# A minibinder for a Dysgonomonas lipocalin-like protein

The target is a lipocalin-like domain-containing protein from Dysgonomonas, possibly one domain of it: MKHLSCVLLVVLVISCSSDNENEPEYIDNSLLWGSWYRKDTSVDSTVYIFKTDLCTSEYWETWPTTSKVDSYSWTYKLTKDNIILNDKHERPYKLAGNKLSVFENKSTWIEYTKVE

The starting binder was a helical protein of 73 residues: MSEEEAKKLVIEAIKEILDTGNQQGALALIRRFSEYLGEKKKFPELEAKVREAVEDGSDDAYDILYDFLDRLD

The predicted pose of the binder on its target:
């Protein structure tokens, strides 16, 4: 009878311990710093701006005159495979040279080019 | 061409823009055509829903916009 009690305690300890080891490993985000541009159509574009801990998207219309129509900002952290917005929403990404690709619309890789 | 057929063509054009990842362009077209689409009263609620999802950092704006467009069919 005491052997069953010991087995149950060990199972409970194992279950509790595994939750503490699932935290993401955050990495240095300095390669993202700066502005990244995509021309959406002939008349509009999107810019992502990464600072040390804040990511901003800007939506621009270029016709009839150039104007910033909207913008949004999130806190962000970086893992090997994801940009994490507001500590909650993961966006897969790929970084290669001057190209940043982000998995958006739950279905689509969208490519941005570094502004310089 | 009937008005219903023309409305469906507008809805399909907006869906094509949305599929390219241009959520803000799709929302702008819905605003521009909201009276023609018969949804002028519902557009402020749609815009608020989309803005809330985007401000949260969620990728749900795509589903919100598609669901709106599908209800117009």
């Amino acid at each position: 009878m005491k052997h069953l009690s010991c087995v149950l305690l060990v199972v409970l300890v194992i279950s509790c311990s595994s939750d503490n080891e699932n935290e993401p490993e955050y990495i240095d985000n300095s390669l993202l710093w700066g502005s990244w541009y995509r021309k959406d159509t002939s008349v509009d574009s999107t810019v992502y701006i990464f600072k040390t801990d804040l990511c901003t998207s800007e939506y621009w219309e270029t016709w009839p005159t150039t104007s910033k129509v909207d913008s949004y900002s999130w806190t962000y952290k970086l893992t090997k495979d994801n940009i994490i917005l507001n500590d909650k929403h993961e966006r897969p990404y790929k970084l290669a040279g001057n190209k940043l690709s982000v998995f958006e619309n739950k279905s689509t890789w969208i490519e941005y080019t570094k502004v310089e | 061409m009937s008005e219903e057929e023309a409305k469906k063509l507008v809805i399909e054009a907006i869906k094509e823009i949305l599929d390219t990842g241009n959520q803000q362009g799709a929302l702008a077209l819905i605003r521009r055509f909201s009276e023609y689409l018969g949804e002028k009263k519902k557009f402020p609620e749609l815009e608020a829903k989309v803005r809330e999802a985007v401000e949260d950092g969620s990728d749900d704006a795509y589903d919100i916009l598609y669901d709106f467009l599908d209800r117009l069919d």

The site lay mainly on the target's strands, with aromatic Y59, Y72 and W74 among many polar residues. Binder helix 3 rested on target Y72. The binder's following turn, D56 to D60, ran past target H89 and R91 to the loop bearing N105 and K106, while binder residues 20 to 24 met target R38, D44, Y59 and N105.

All structures, and all verdicts on whether binding rose or fell, came from computation rather than measurement. Each variant was made from the running best, initially the starting binder, and compared with it.

## E55->D/D56->Q

With E55->D/D56->Q in place, predicted binding was weaker than for the starting binder. At the end of helix 3, the shorter D55 still lay against target Y72. Q56 kept a backbone hydrogen bond to target N86 but lost the aspartate's salt bridge to K88 and its hold on H89. Removing that charge may have been the cost, although the edits were not separated.

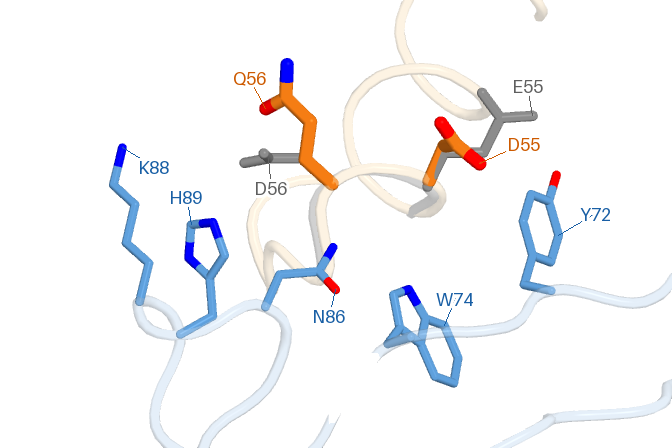
E55->D/D56->Q near target Y72, N86, K88 and H89, with old side chains gray, new ones orange and target residues blue. Dashes in these pictures mark polar contacts in a single prediction; the text follows the consensus of the predictions, so the two can differ.

## S58->Q/D59->K

Adding S58->Q/D59->K was expected to make binding much weaker, and no reliable complex emerged. In the binder's loop, S58 had touched target H89 and D59 had formed a salt bridge with target R91. Lysine would face that arginine and nearby K106 with a like charge, a plausible source of repulsion.

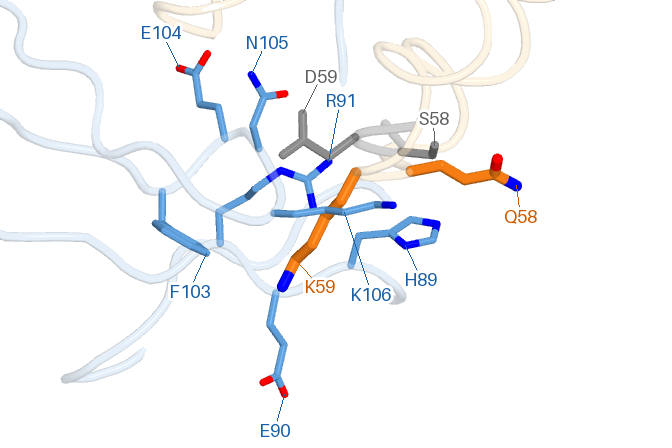
S58->Q/D59->K near target H89, R91, N105 and K106.

## S58->N

After S58->N, computed affinity decreased. Like serine, asparagine leaned on target H89 and hydrogen-bonded through its backbone to R91, so the contacts did not explain the decline. The larger side chain may have suited the turn less well.

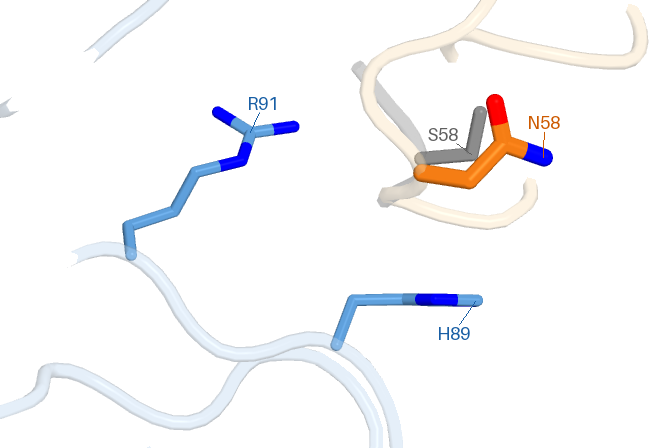
S58->N beside target H89 and R91.

## R51->Y/E55->Y

With R51->Y/E55->Y, modelled binding was far weaker, and the binder could not be placed with confidence. Both helix 3 residues had lain against target Y72, and R51 had also paired with target D70. Tyrosines could not replace that salt bridge, and their rigid rings may have fitted poorly where flexible chains had been.

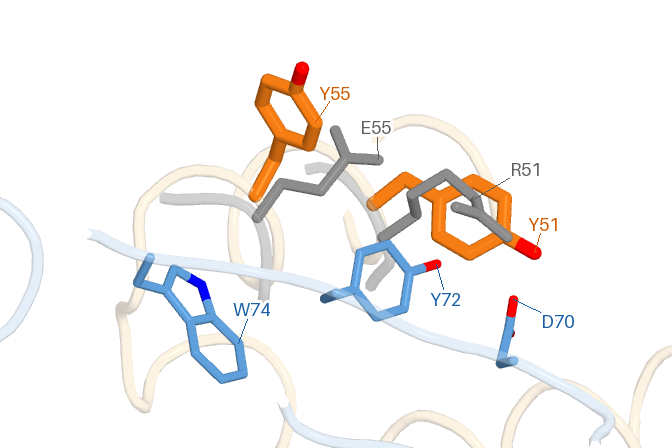
R51->Y/E55->Y near target D70, Y72 and W74.

## R51->E/D56->F/D59->K

Introducing R51->E/D56->F/D59->K was predicted to weaken binding greatly, leaving no dependable arrangement. The original residues had formed salt bridges with target D70, K88 and R91, respectively. The edits reversed the charge at 51 and 59 and removed it at 56, probably spoiling the electrostatic match. The starting binder remained the running best.

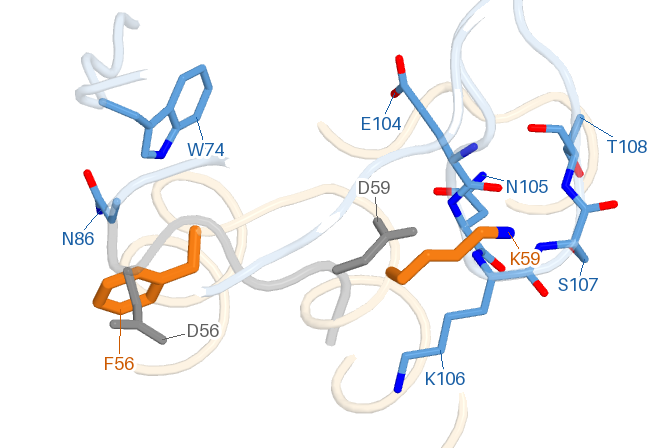
D56->F and D59->K, laid onto the earlier design's pose, near target W74, N86, N105 and K106.

## A28->V/V54->I

Following A28->V/V54->I, predicted affinity increased. In helix 2, A28 had only grazed target E61, and valine also brushed Y59 and V69. In helix 3, I54 kept valine's contact with target Y72 and its backbone hydrogen bond to W74. Both edits added nonpolar bulk near aromatic rings, which may have improved the fit even though binder Q23 lost its hydrogen bond to target N105. This variant became the running best.

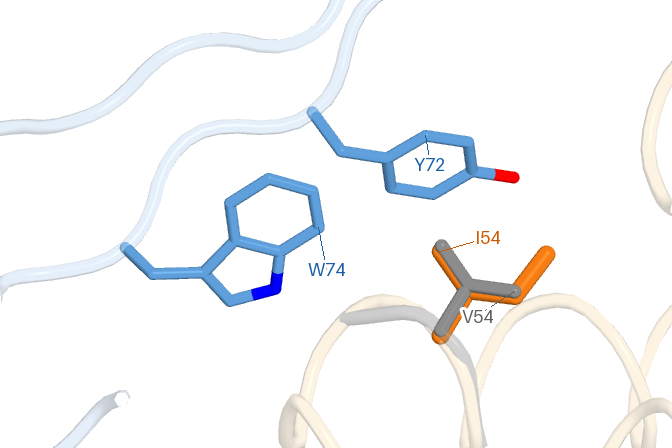
V54->I beside target Y72 and W74.

## S58->N with V28 and I54

With S58->N in this background, computed binding was weaker than for the running best. N58 still touched target H89, but the backbone hydrogen bond to R91 disappeared, as did the bond from binder N22 to target D44. Asparagine may again have been an awkward fit in the turn.

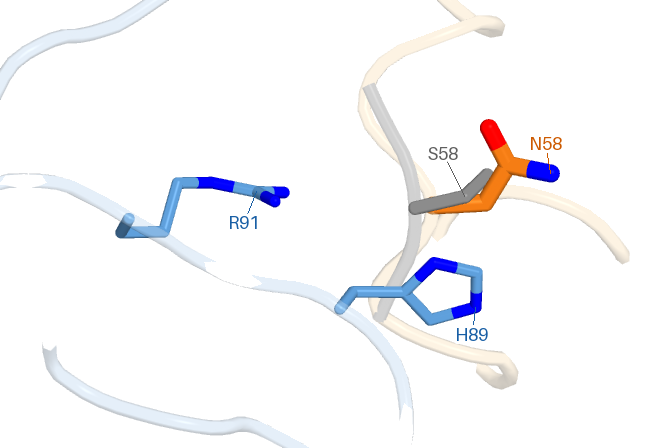
S58->N next to target H89 and R91.

## R51->K/D63->E

Adding R51->K/D63->E was expected to loosen binding. R51 had paired with target D70 and hydrogen-bonded to Y72, whereas lysine scarcely reached Y72. In helix 4, E63 lost the aspartate's salt bridge to target K106. Both edits preserved charge, which suggested that side-chain length and shape also mattered.

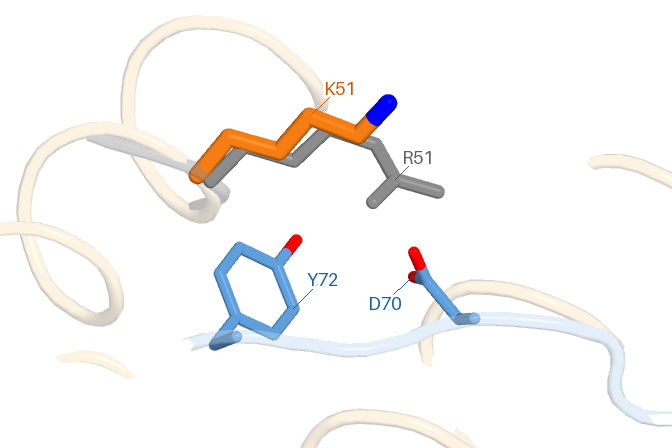
R51->K near target D70 and Y72.

## D19->E/Y62->S/D63->G

After D19->E/Y62->S/D63->G, modelled affinity fell. In helix 1, E19 lacked the backbone hydrogen bond that D19 had made to target T108. In helix 4, S62 still touched target N105 but lost tyrosine's hydrogen bond to E104, and G63 had no side chain to pair with K106. Any of these losses could have contributed, as could glycine's tendency to destabilize helices.

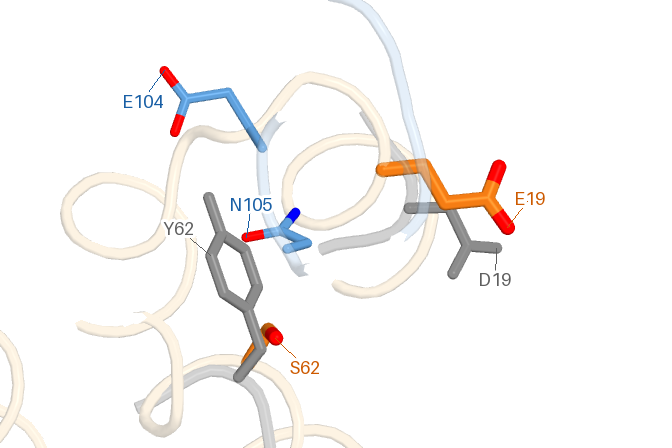
D19->E and Y62->S with target E104 and N105.

## L18->S

With L18->S in place, predicted binding was stronger than for the running best. This helix 1 leucine had only skimmed target N105, and serine made no lasting contact. Instead, binder I17 settled against N105 and binder E16 hydrogen-bonded to target Y59, though it also approached the like-charged D44. Binder N22 lost contact with target D40 and D44, and R51 lost its salt bridge to target D70.

These mixed changes gave no clear explanation, but a smaller residue may have let the end of helix 1 sit differently. S18 was carried forward.

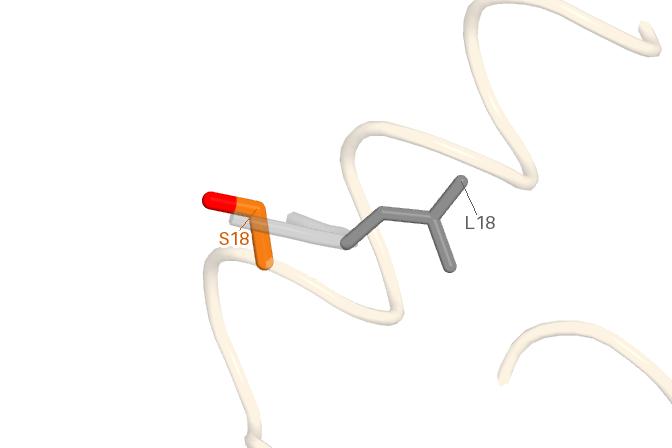
L18->S, with no target residue close enough to be drawn.

## Q24->I/S58->N/D59->E

Introducing Q24->I/S58->N/D59->E was predicted to make binding much weaker. In helix 2, I24 stayed against target Y59 and Y72 but could not reproduce glutamine's hydrogen bonds to S57 and S71. N58 lost the backbone bond to target R91. E59 kept the salt bridge to R91, yet its longer chain brought negative charge close to target E104. Each edit thus had a possible cost.

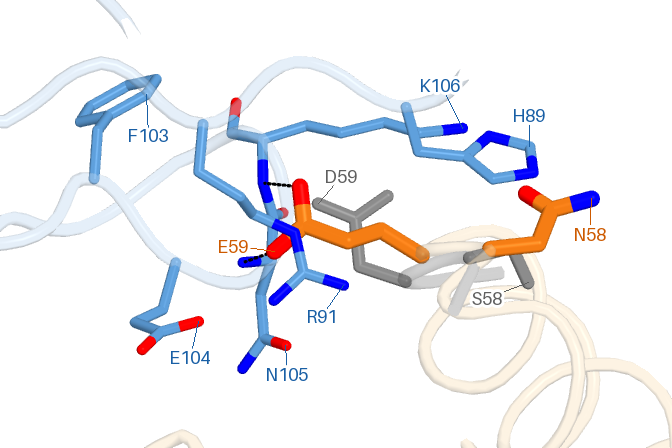
S58->N and D59->E near target H89, R91, E104 and K106.

## T20->D/E55->F/D59->N

Following T20->D/E55->F/D59->N, computed affinity dropped sharply, with no trustworthy placement of the binder. T20, at the end of helix 1, had rested on target D40, which an aspartate might repel. F55 put a bulky ring where glutamate had met target Y72, and N59 lacked the charge to pair with target R91. Their separate effects were unresolved.

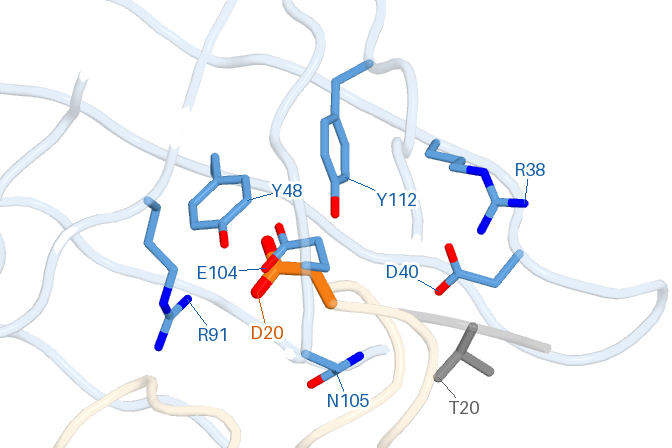
T20->D, laid onto the earlier design's pose, near target R38, D40 and Y48.

## I17->V/G21->F/D60->Y

With I17->V/G21->F/D60->Y, modelled binding was stronger than for the running best. In the loop after helix 1, F21 kept glycine's backbone hydrogen bond to target N105 and laid its ring against D40, T41, D44 and Y59. V17 gave up isoleucine's contact with N105, which binder S18 now engaged, and binder E16 no longer sat close to target D44. Y60 only brushed target K106, where aspartate had formed a salt bridge.

Covering new surface with phenylalanine was an attractive explanation, but no variant tested it alone. All three edits entered the running best.

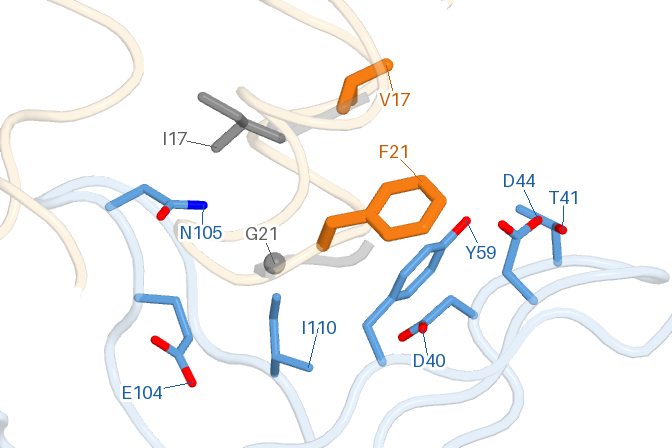
I17->V and G21->F near target D40, T41, D44, Y59 and N105.

## D59->E

Adding D59->E alone was expected to weaken binding severely, and no convincing complex was obtained. In the running best, D59 lay against target K106 and bonded to it through the backbone. Glutamate has the same charge and just an extra methylene, so this loop position appeared sensitive to length. The earlier approach of E59 to target E104 offered a possible reason.

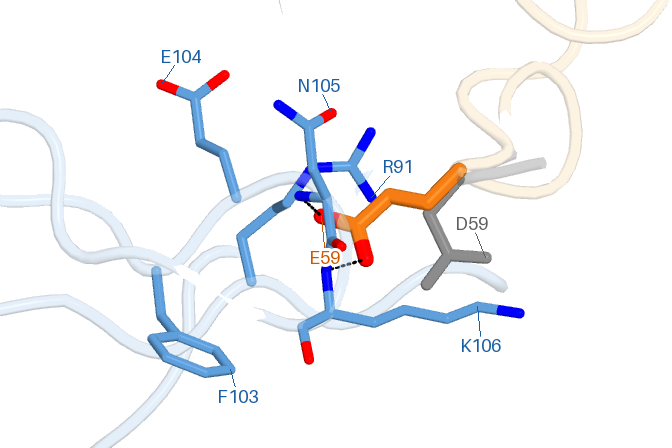
D59->E near target R91, E104, N105 and K106.

## T20->R/S58->N

After T20->R/S58->N, predicted affinity decreased greatly, and the binder's position became uncertain. T20 had touched target D40 and made a backbone hydrogen bond to R38, while S58 had made one to target R91. Arginine might have crowded the site or repelled R38, but it came with an asparagine that had already been unfavorable alone.

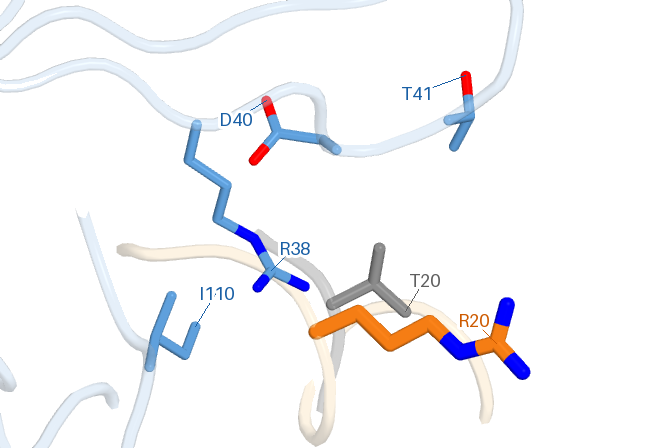
T20->R, laid onto the earlier design's pose, near target R38, D40 and T41.

## Q24->I

With Q24->I alone, computed binding was far weaker than for the running best. Isoleucine touched target S57, D70 and Y72 but lost glutamine's hydrogen bond to S57. Binder S18 also let go of target N105, and binder T20 of target D40. Despite the neighboring aromatic ring, this spot seemed to need a polar tip that isoleucine could not supply.

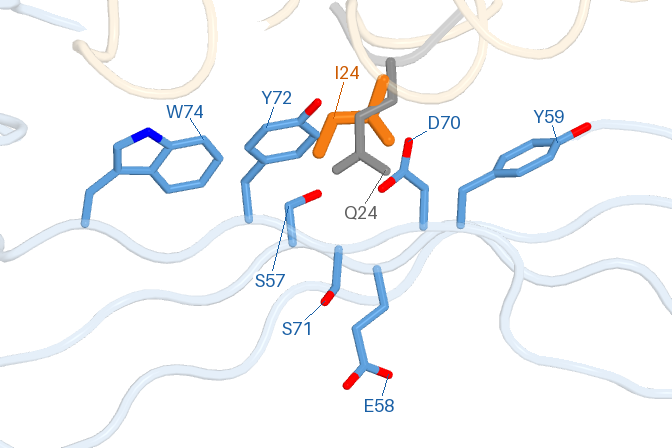
Q24->I among target S57, Y59, D70 and Y72.

## S58->N with V17, F21 and Y60

Introducing S58->N here was predicted to make binding much weaker, and it yielded no reliable complex. Serine's only steady contact had been its backbone hydrogen bond to target R91. The penalty was larger than in earlier backgrounds, perhaps because this interface depended more on the exact shape of the turn.

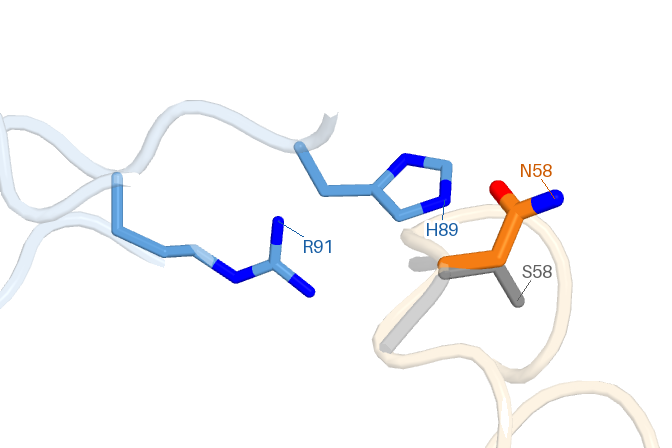
S58->N close to target H89 and R91.

## S18->L/F33->L/S58->N

Following S18->L/F33->L/S58->N, modelled affinity fell steeply. Restoring leucine at 18 removed serine's contact and backbone hydrogen bond with target N105. Position 33, in helix 2, had no steady target contact with either side chain. N58 touched target H89 but lost the bond to R91. Since S58->N alone had carried a large penalty, the other edits could not be judged.

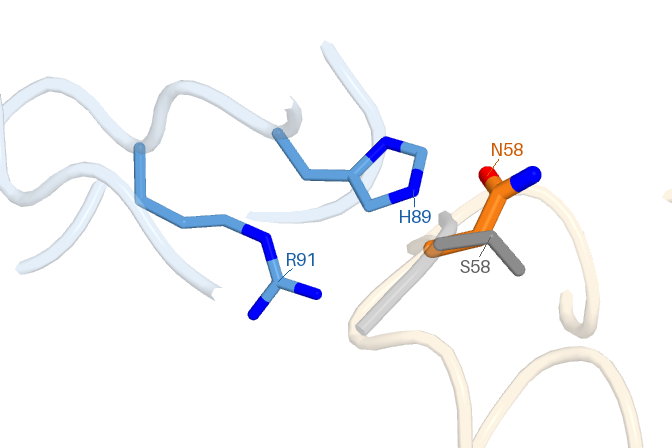
S58->N shown with target H89 and R91.

## I54->V

With I54->V in place, predicted binding was weaker than for the running best. Valine kept the contact with target Y72 and the backbone hydrogen bond to W74, while distant binder T20 lost its bond to target R38. Isoleucine's extra carbon may have filled the space beside Y72 better. This reversal supported a contribution from I54 to the earlier gain with A28->V/V54->I.

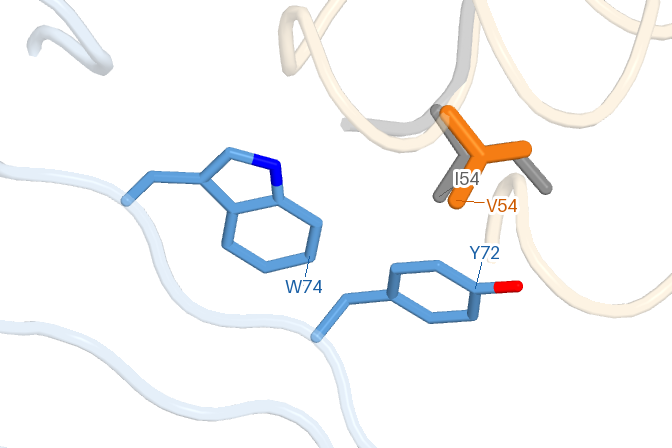
I54->V beside target Y72 and W74.

## The final design

The overall best carried I17->V/L18->S/G21->F/A28->V/V54->I/D60->Y. Its interface was modelled with confidence, and its predicted binding was far stronger than that of the starting binder.

Final sequence: MSEEEAKKLVIEAIKEVSDTFNQQGALVLIRRFSEYLGEKKKFPELEAKVREAIEDGSDYAYDILYDFLDRLD

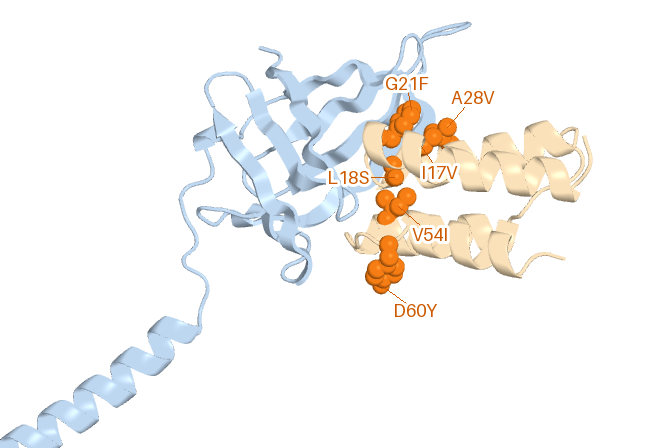
The whole final complex, with the target pale blue, the binder pale orange and side chains that differ from the start as orange spheres.

## What this target wants from a binder

The predictions favored nonpolar packing on the target's tyrosines, framed by well-placed polar groups. On the binder, isoleucine outperformed valine at 54, against target Y72. F21 and V28 lay against target Y59, though each arrived with other edits. Glutamine was strongly preferred to isoleucine at 24, where it hydrogen-bonded to target S57, and serine was preferred to leucine at 18, near target N105.

Binder residues 54 to 59 carried much of the interface through backbone hydrogen bonds to target W74, N86, H89, R91 and K106. Here the predictions favored keeping short side chains, especially S58 and D59, with D56 less firmly established. Evidence from combined edits also supported keeping binder R51 opposite target D70, D63 opposite target K106, Y62 on target N105 and T20 beside target R38 and D40.

The clearest things to avoid were asparagine at binder position 58, glutamate at 59 and isoleucine at 24. Variants with a charged residue at 20, an aromatic ring at 55, or lysine or asparagine at 59 also had much weaker predicted binding, although those edits were never tried alone.